The target is a cupin domain protein from Planctomycetia: MAEQGHRIETLTFKPNGRVPNSRFPVLIHRAGVTAPPGVEMADAIEETFRRHDWLNNWRELGVYDYYHFHSTTHEVLGMARGSITLQLGGEGGTVVTLAPGDVVVLPAGTSHTRLDNSPDSHMVGGYPEGRDWDLIRDEKVTEAESRAAIKLIGSLPIPARDPVTGLPMTLWRDAPRTYGIQF

The starting design, a 69-residue minibinder: MPDLAIFEAIDERFLSPDQRRIFARYGGTPEFRDALRAAFEALADDPDFDFGDPQSLRKALRKVLRRLA

Predicted starting complex, target first:
């Protein structure tokens, strides 16, 4: 408990059938946000995201409980209260459990679903520059829709700042090219 | 088409501060009802939209609030 900062975990997912996933790693900031005394964690998380231009925020108990992804934007999720368990990368992917203050940065195309949550679970979301988001379900996406999504994902800019640290997204900028177009 | 009256009693925990402000300004107005109706009429053509799912309904609501901003 001498550590008062946070740590960053990375997970990379290859394409999973029609689900594109991303060459960019998912970033998990464990204990990435700490609320000041008297400040609600959801407010602290949202302020942190907004300060770094991750906007168009929402608050929900969690993400949808079916596999889905977004092709029009990257996404950030912050855990404000309780606990939630997610599966990332689609079927056969990685299961993670989030505690208050944890933040997950999801590259566009990354399949995710809620597997379980505590009764009091509460999450905050956001998107780079407040981009609008689409909803594509893994189980319904066609081959043509998957190819179109891959093209859109490849056209998205890399966000200027990490939603937690505000620093350049070097782990994305340095990621190996695997598919899509960087511009 | 869902009964739009469900949006008259929204749990504010699911709204960000900006969304609460917009909802306080526009909630109950004809402009709000017209914007909701237009949004849900557009969603009626989307076979993947689940009108029975509260989270999906709140997603649609937040889009309406953003447009009214």
């Amino acid at each position: 408990m001498a550590e008062q900062g946070h740590r960053i975990e990375t997970l990379t997912f290859k394409p999973n059938g029609r689900v594109p996933n991303s060459r960019f790693p998912v970033l998990i900031h464990r204990a990435g946000v700490t609320a000041p005394p008297g400040v609600e964690m959801a407010d602290a998380i949202e302020e942190t995201f907004r300060r770094h231009d991750w906007l168009n925020n929402w608050r929900e108990l969690g993400v949808y409980d079916y596999y889905h992804f977004h092709s029009t934007t990257h996404e950030v999720l912050g855990m404000a209260r309780g606990s939630i368990t997610l599966q990332l990368g689609g079927e056969g992917g990685t299961v993670v459990t989030l505690a208050p203050g944890d933040v997950v940065v999801l590259p566009a195309g990354t399949s995710h679903t809620r597997l379980d949550n505590s009764p009091d679970s509460h999450m905050v979301g956001g998107y780079p520059e407040g981009r609008d988001w689409d909803l594509i379900r893994d189980e319904k996406v066609t081959e043509a829709e998957s190819r179109a999504a891959i093209k859109l994902i490849g056209s998205l800019p890399i966000p200027a700042r990490d939603p937690v640290t505000g620093l350049p997204m070097t782990l994305w900028r340095d990621a190996p090219r695997t598919y899509g177009i960087q511009f | 088409m869902p009964d739009l009256a469900i949006f008259e009693a929204i749990d504010e925990r699911f709204l960000s501060p900006d969304q609460r402000r917009i909802f306080a300004r526009y909630g109950g107005t004809p402009e709000f009802r017209d914007a909701l109706r237009a949004a849900f009429e557009a969603l009626a053509d989307d076979p993947d939209f689940d009108f029975g799912d509260p989270q999906s309904l709140r997603k649609a609501l937040r889009k309406v609030l953003r447009r009214l901003a």

The site centres on target residues W58 to Y64. The binder's fourth helix lies across it, with R58 and R62 forming salt bridges to target E60, while a binder loop adds R13 and F14. All structures and binding effects here come from computation, not measurement. Each candidate is compared with the template, the best design so far.

## Candidate 1: positions 15 and 18

With L15→I and D18→T, predicted affinity falls sharply, and no reliable pose emerges. The original residues only graze target R59 and R50, respectively. Lost charge attraction or a loop disturbed by branched isoleucine could each be responsible.

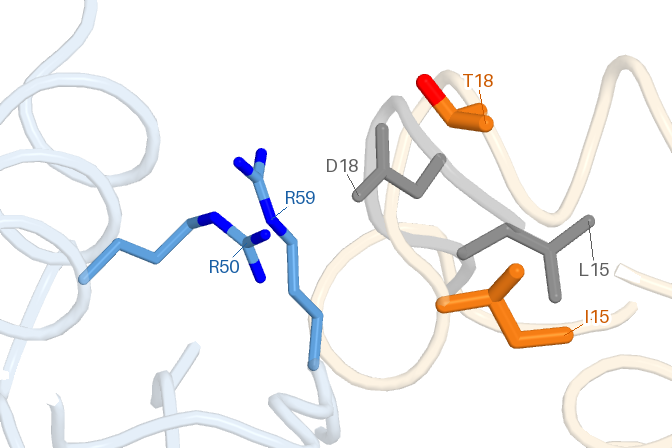
L15→I and D18→T overlaid on the template's pose near target R50 and R59, with old side chains gray, new ones orange and target residues blue. Only one of the repeated predictions is pictured each time, with dashes for its possible hydrogen bonds; the discussion ignores those that don't recur across predictions.

## Candidate 2: positions 13 and 66

R13→E and R66→Q leave predicted affinity about level and are not kept. Binder E13 retains the backbone hydrogen bond to target H122, packs against that residue and pairs with target R81. Binder Q66 largely loses arginine's packing on target N56, so gains and losses may cancel.

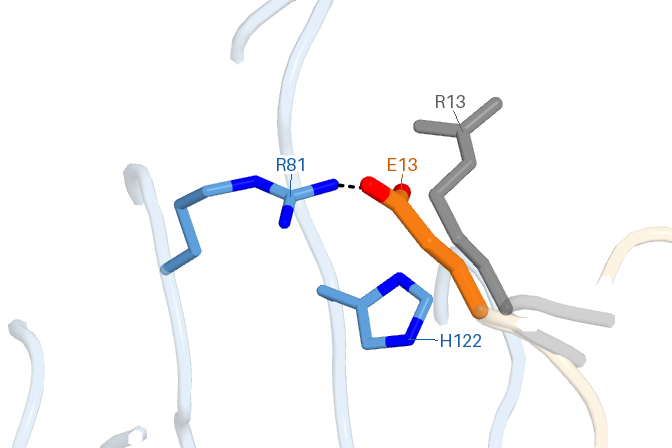
R13→E beside target R81 and H122.

## Candidate 3: position 14

F14→M underperforms in silico. The phenylalanine rests against target E60, whereas the methionine variant has no dependable pose. A flexible chain may be a poor replacement for a flat, rigid ring.

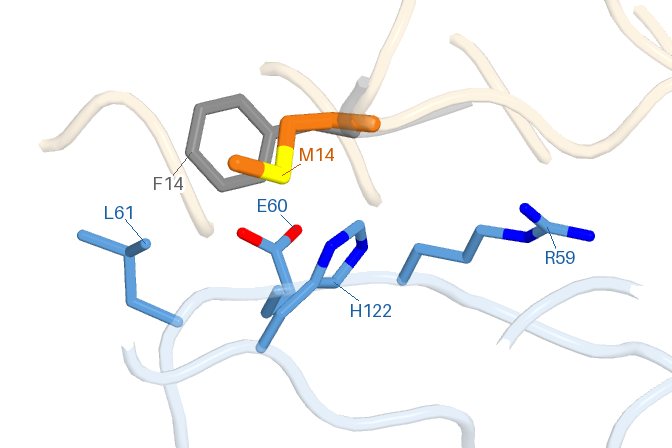
F14→M among target R59, E60, L61 and H122.

## Candidate 4: positions 13, 15, 55 and 56

Predicted affinity is far lower with R13→K, L15→V, Q55→R and S56→E, and the binding mode is uncertain. In the template, Q55 packs on target E60 and Y64 and hydrogen-bonds to the target G62 backbone, while binder S56 hydrogen-bonds to Y64. Longer, charged replacements may fit badly, though the loop substitutions could also be responsible.

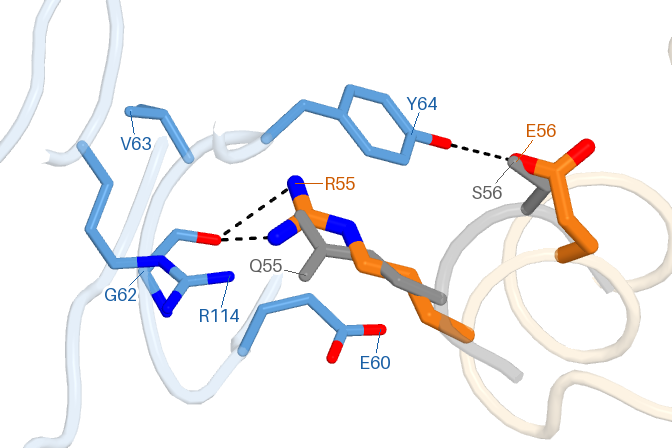
Q55→R and S56→E near target E60, G62, V63 and Y64.

## Candidate 5: positions 14 and 59

F14→M paired with K59→E underperforms heavily in silico and yields no trustworthy pose. The loss exceeds that of F14→M alone, implicating the charge reversal. Binder K59 lies against target W133, whose electron-rich ring generally suits lysine better than glutamate.

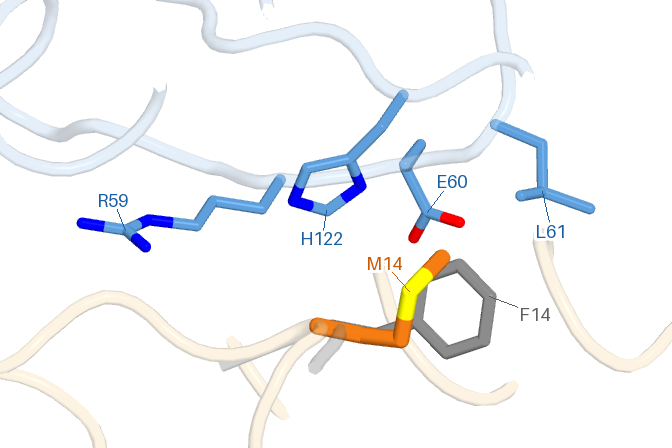
F14→M near target R59, E60, L61 and H122.

## Candidate 6: positions 13, 14, 58 and 62

R13→V, F14→V, R58→V and R62→L send predicted affinity steeply down, leaving the pose unresolved. These aliphatic side chains remove both salt bridges to target E60 and the ring beside it, probably leaving its charge poorly compensated.

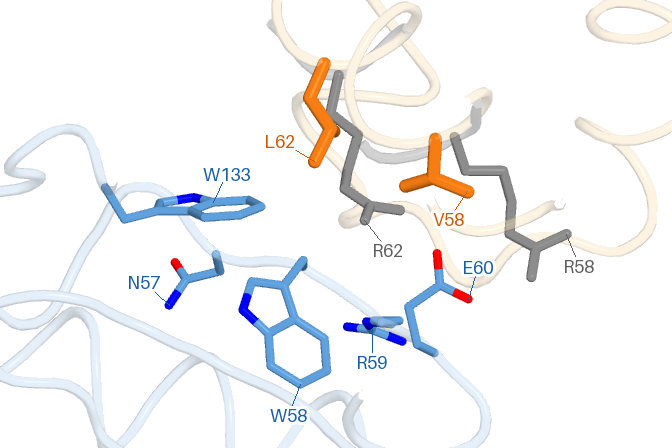
R58→V and R62→L overlaid on the template's pose near target W58, E60 and W133.

## Candidate 7: positions 14 and 58

F14→K with R58→H gives much lower predicted affinity and no credible placement. Both original residues touch target E60. Short, mostly neutral histidine is unlikely to reproduce arginine's salt bridge, and the new lysine apparently cannot compensate.

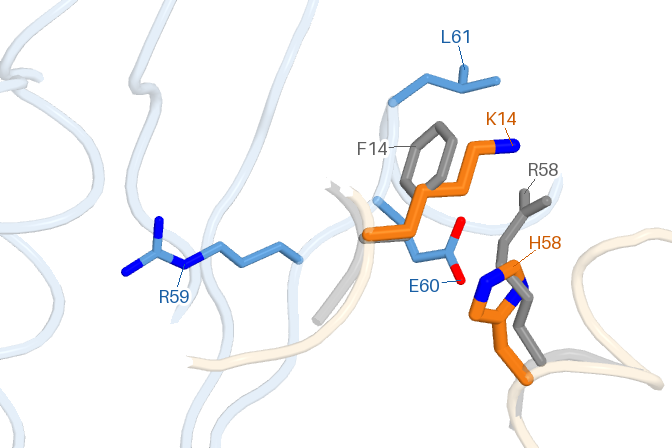
F14→K and R58→H overlaid on the template's pose near target R59, E60 and L61.

## Candidate 8: positions 15 and 56

Predicted affinity falls with L15→Q and S56→F, and the model finds no firm pose. Phenylalanine cannot make serine's hydrogen bond to target Y64, and glutamine makes the binder loop more polar. Their effects cannot be separated.

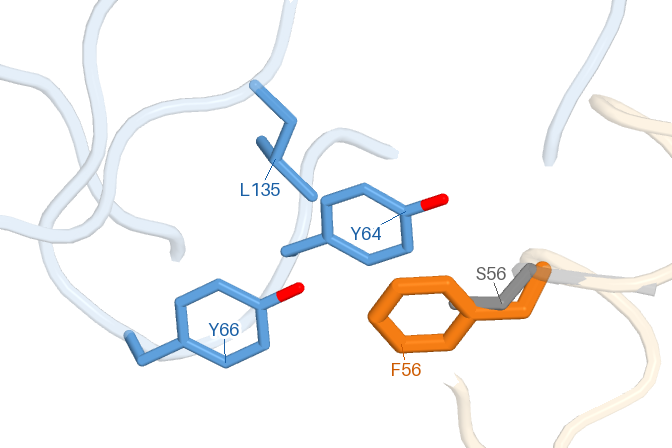
S56→F near target Y64, Y66 and L135.

## Candidate 9: position 15

L15→D alone lowers predicted affinity drastically, with no convincing complex. Leucine only brushes target R59, so direct contacts do not explain the loss. It may instead support the binder loop that presents F14.

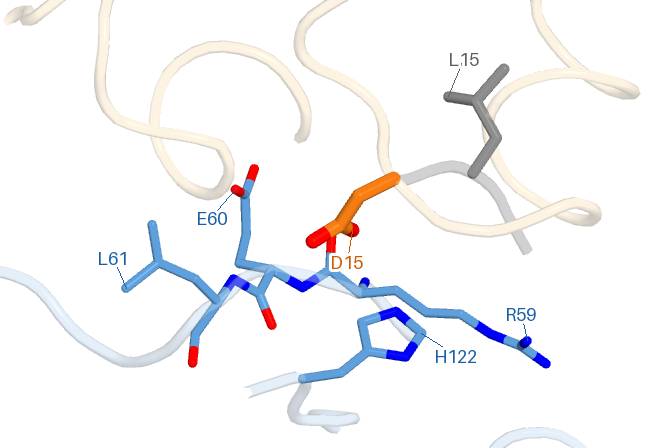
L15→D overlaid on the template's pose near target R59, E60, L61 and H122.

## Candidate 10: position 62

Under R62→D, predicted affinity falls a long way and the pose becomes unreliable. The arginine packs on target W58 and forms a salt bridge with target E60. Aspartate offers less packing surface and would presumably repel that glutamate.

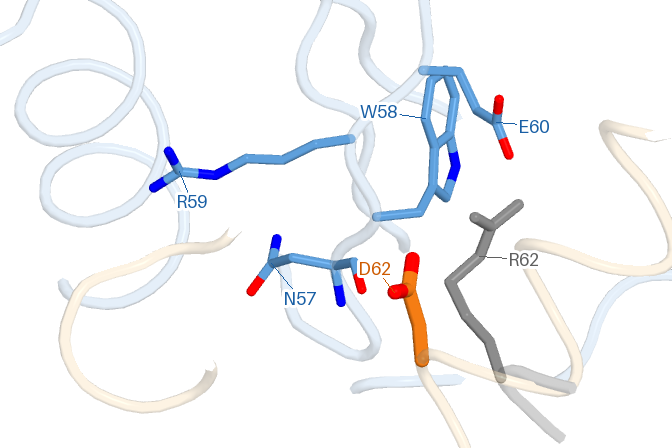
R62→D near target N57, W58, R59 and E60.

## Candidate 11: position 14

F14→H underperforms the template in silico, without a settled pose. Histidine keeps a ring but is smaller and more polar, suggesting that packing against target E60 needs a broader, more hydrophobic face.

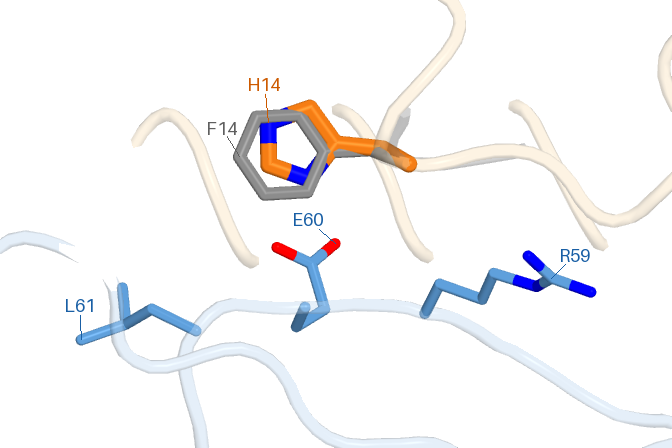
F14→H beside target R59, E60 and L61.

## Candidate 12: position 56

With S56→D, predicted affinity rises, and this candidate becomes the template. Aspartate keeps the hydrogen bond to target Y64 and adds packing against it; a short carboxylate is a natural partner for a tyrosine hydroxyl. Elsewhere, binder D48 gains a backbone hydrogen bond with target R137.

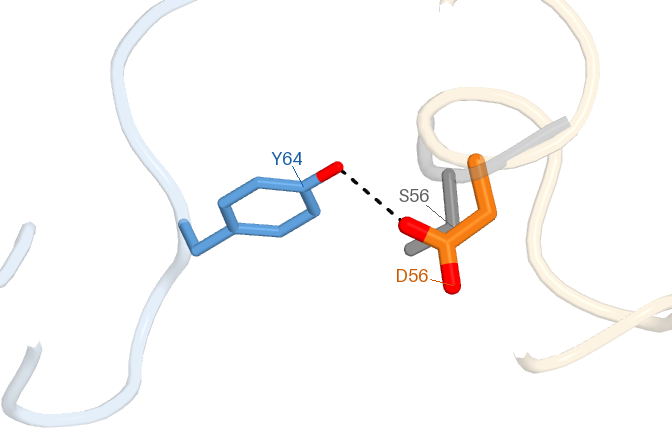
S56→D beside target Y64.

## Candidate 13: positions 19 and 48

Q19→Y and D48→N underperform by a wide margin in silico. Binder position 19 trades a hydrogen bond to the target N57 backbone for one to target N56. Binder N48 bonds to the target L135 backbone but loses the links to target R137 and K140. New contacts appear elsewhere, yet the lost K140 salt bridge may matter more.

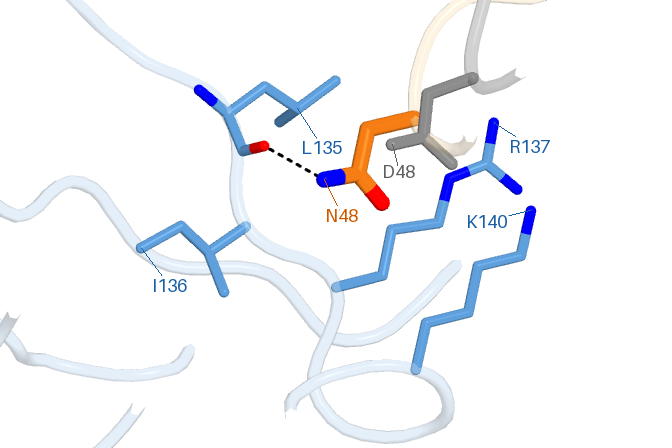
D48→N near target L135, R137 and K140.

## Candidate 14: position 16

Predicted affinity is much lower with S16→K, and no clear pose survives. Serine only skims target E46 and R59. A long cation might crowd this spot or repel R59, but the contacts leave the cause open.

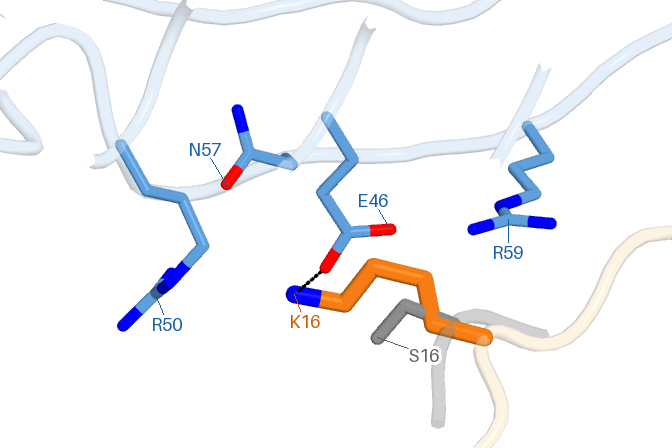
S16→K among target E46, R50, N57 and R59.

## Candidate 15: positions 13, 16, 17 and 66

R13→Q, S16→E, P17→V and R66→Y bring a large fall in predicted affinity and an indeterminate pose. In this template, binder R66 packs on target N56, hydrogen-bonds to the target G130 backbone and pairs with target D132. Tyrosine forfeits that salt bridge, though the other substitutions may contribute.

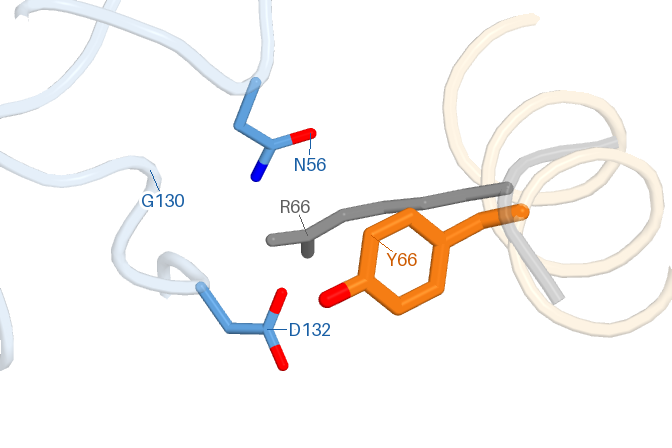
R66→Y overlaid on the template's pose near target N56, G130 and D132.

## Candidate 16: positions 13, 14, 17 and 55

The combination R13→E, F14→Y, P17→A and Q55→M outperforms in silico and is carried forward. Binder E13 again pairs with target R81, and binder Y14 packs on target H122 as well as E60. Binder A17, which has the backbone NH that proline lacks, hydrogen-bonds to target E46.

Binder M55 gives up the hydrogen bond to target G62 but extends its packing to target L61 and V63, nonpolar neighbours that suit methionine. The two arginines lose packing on target E60 but keep their salt bridges. No substitution can be credited alone.

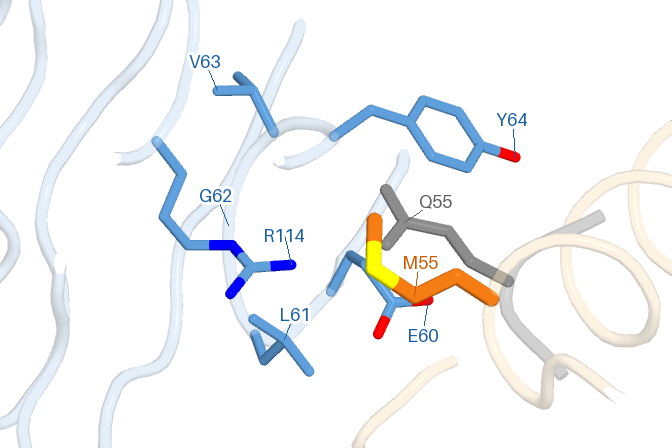
Q55→M among target E60, L61, V63 and Y64.

## Candidate 17: position 53

D53→N leaves predicted affinity essentially unchanged, so the template stands. Either residue makes only glancing contact with target Y64, suggesting that charge matters little here.

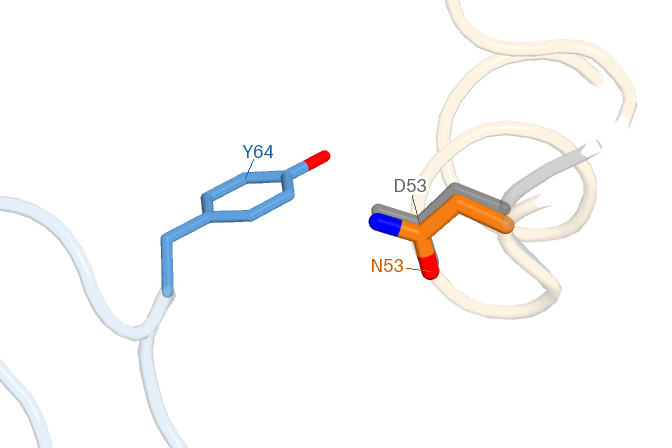
D53→N near target Y64.

## Candidate 18: positions 8 and 40

Predicted affinity is higher with E8→A and F40→E, and both are kept. Neither position contacts the target steadily, before or after. Binder Y14 gains packing on target R59, but any effect is presumably indirect and the contacts do not establish its cause.

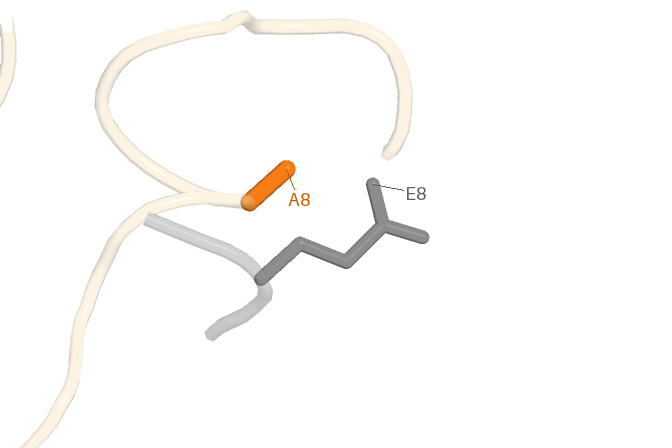
E8→A, with no target residue close enough to be drawn.

## The resulting design

Candidate 18 is the best overall, with a confidently modelled interface and far higher predicted affinity than the start. It carries E8→A, R13→E, F14→Y, P17→A, F40→E, Q55→M and S56→D.

Its sequence: MPDLAIFAAIDEEYLSADQRRIFARYGGTPEFRDALRAAEEALADDPDFDFGDPMDLRKALRKVLRRLA

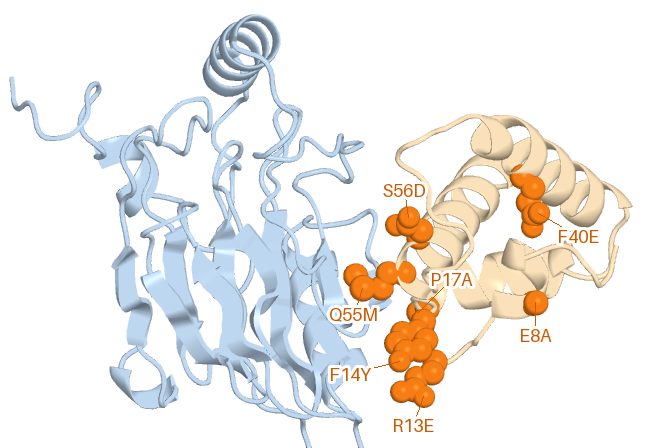
The final complex, with the target pale blue, the binder pale orange and side chains that differ from the start as orange spheres.

## What the target asks of a binder

The predictions favor surrounding target E60 with arginines at binder positions 58 and 62 and a large aromatic ring at 14. Target Y64 suits a short acid at binder 56, with methionine at 55 covering the adjacent nonpolar patch and lysine at 59 reaching target W133. At the edges, the favored design pairs binder E13, D18, D48 and R66 with target R81, R50, K140 and D132, respectively, although these pairs are not tested singly.

The predictions argue against acids at binder 59 or 62, methionine or histidine at 14, aspartate at 15 and lysine at 16. Binder L15 and S16 are best retained: even residues with little target contact can strongly affect predicted affinity.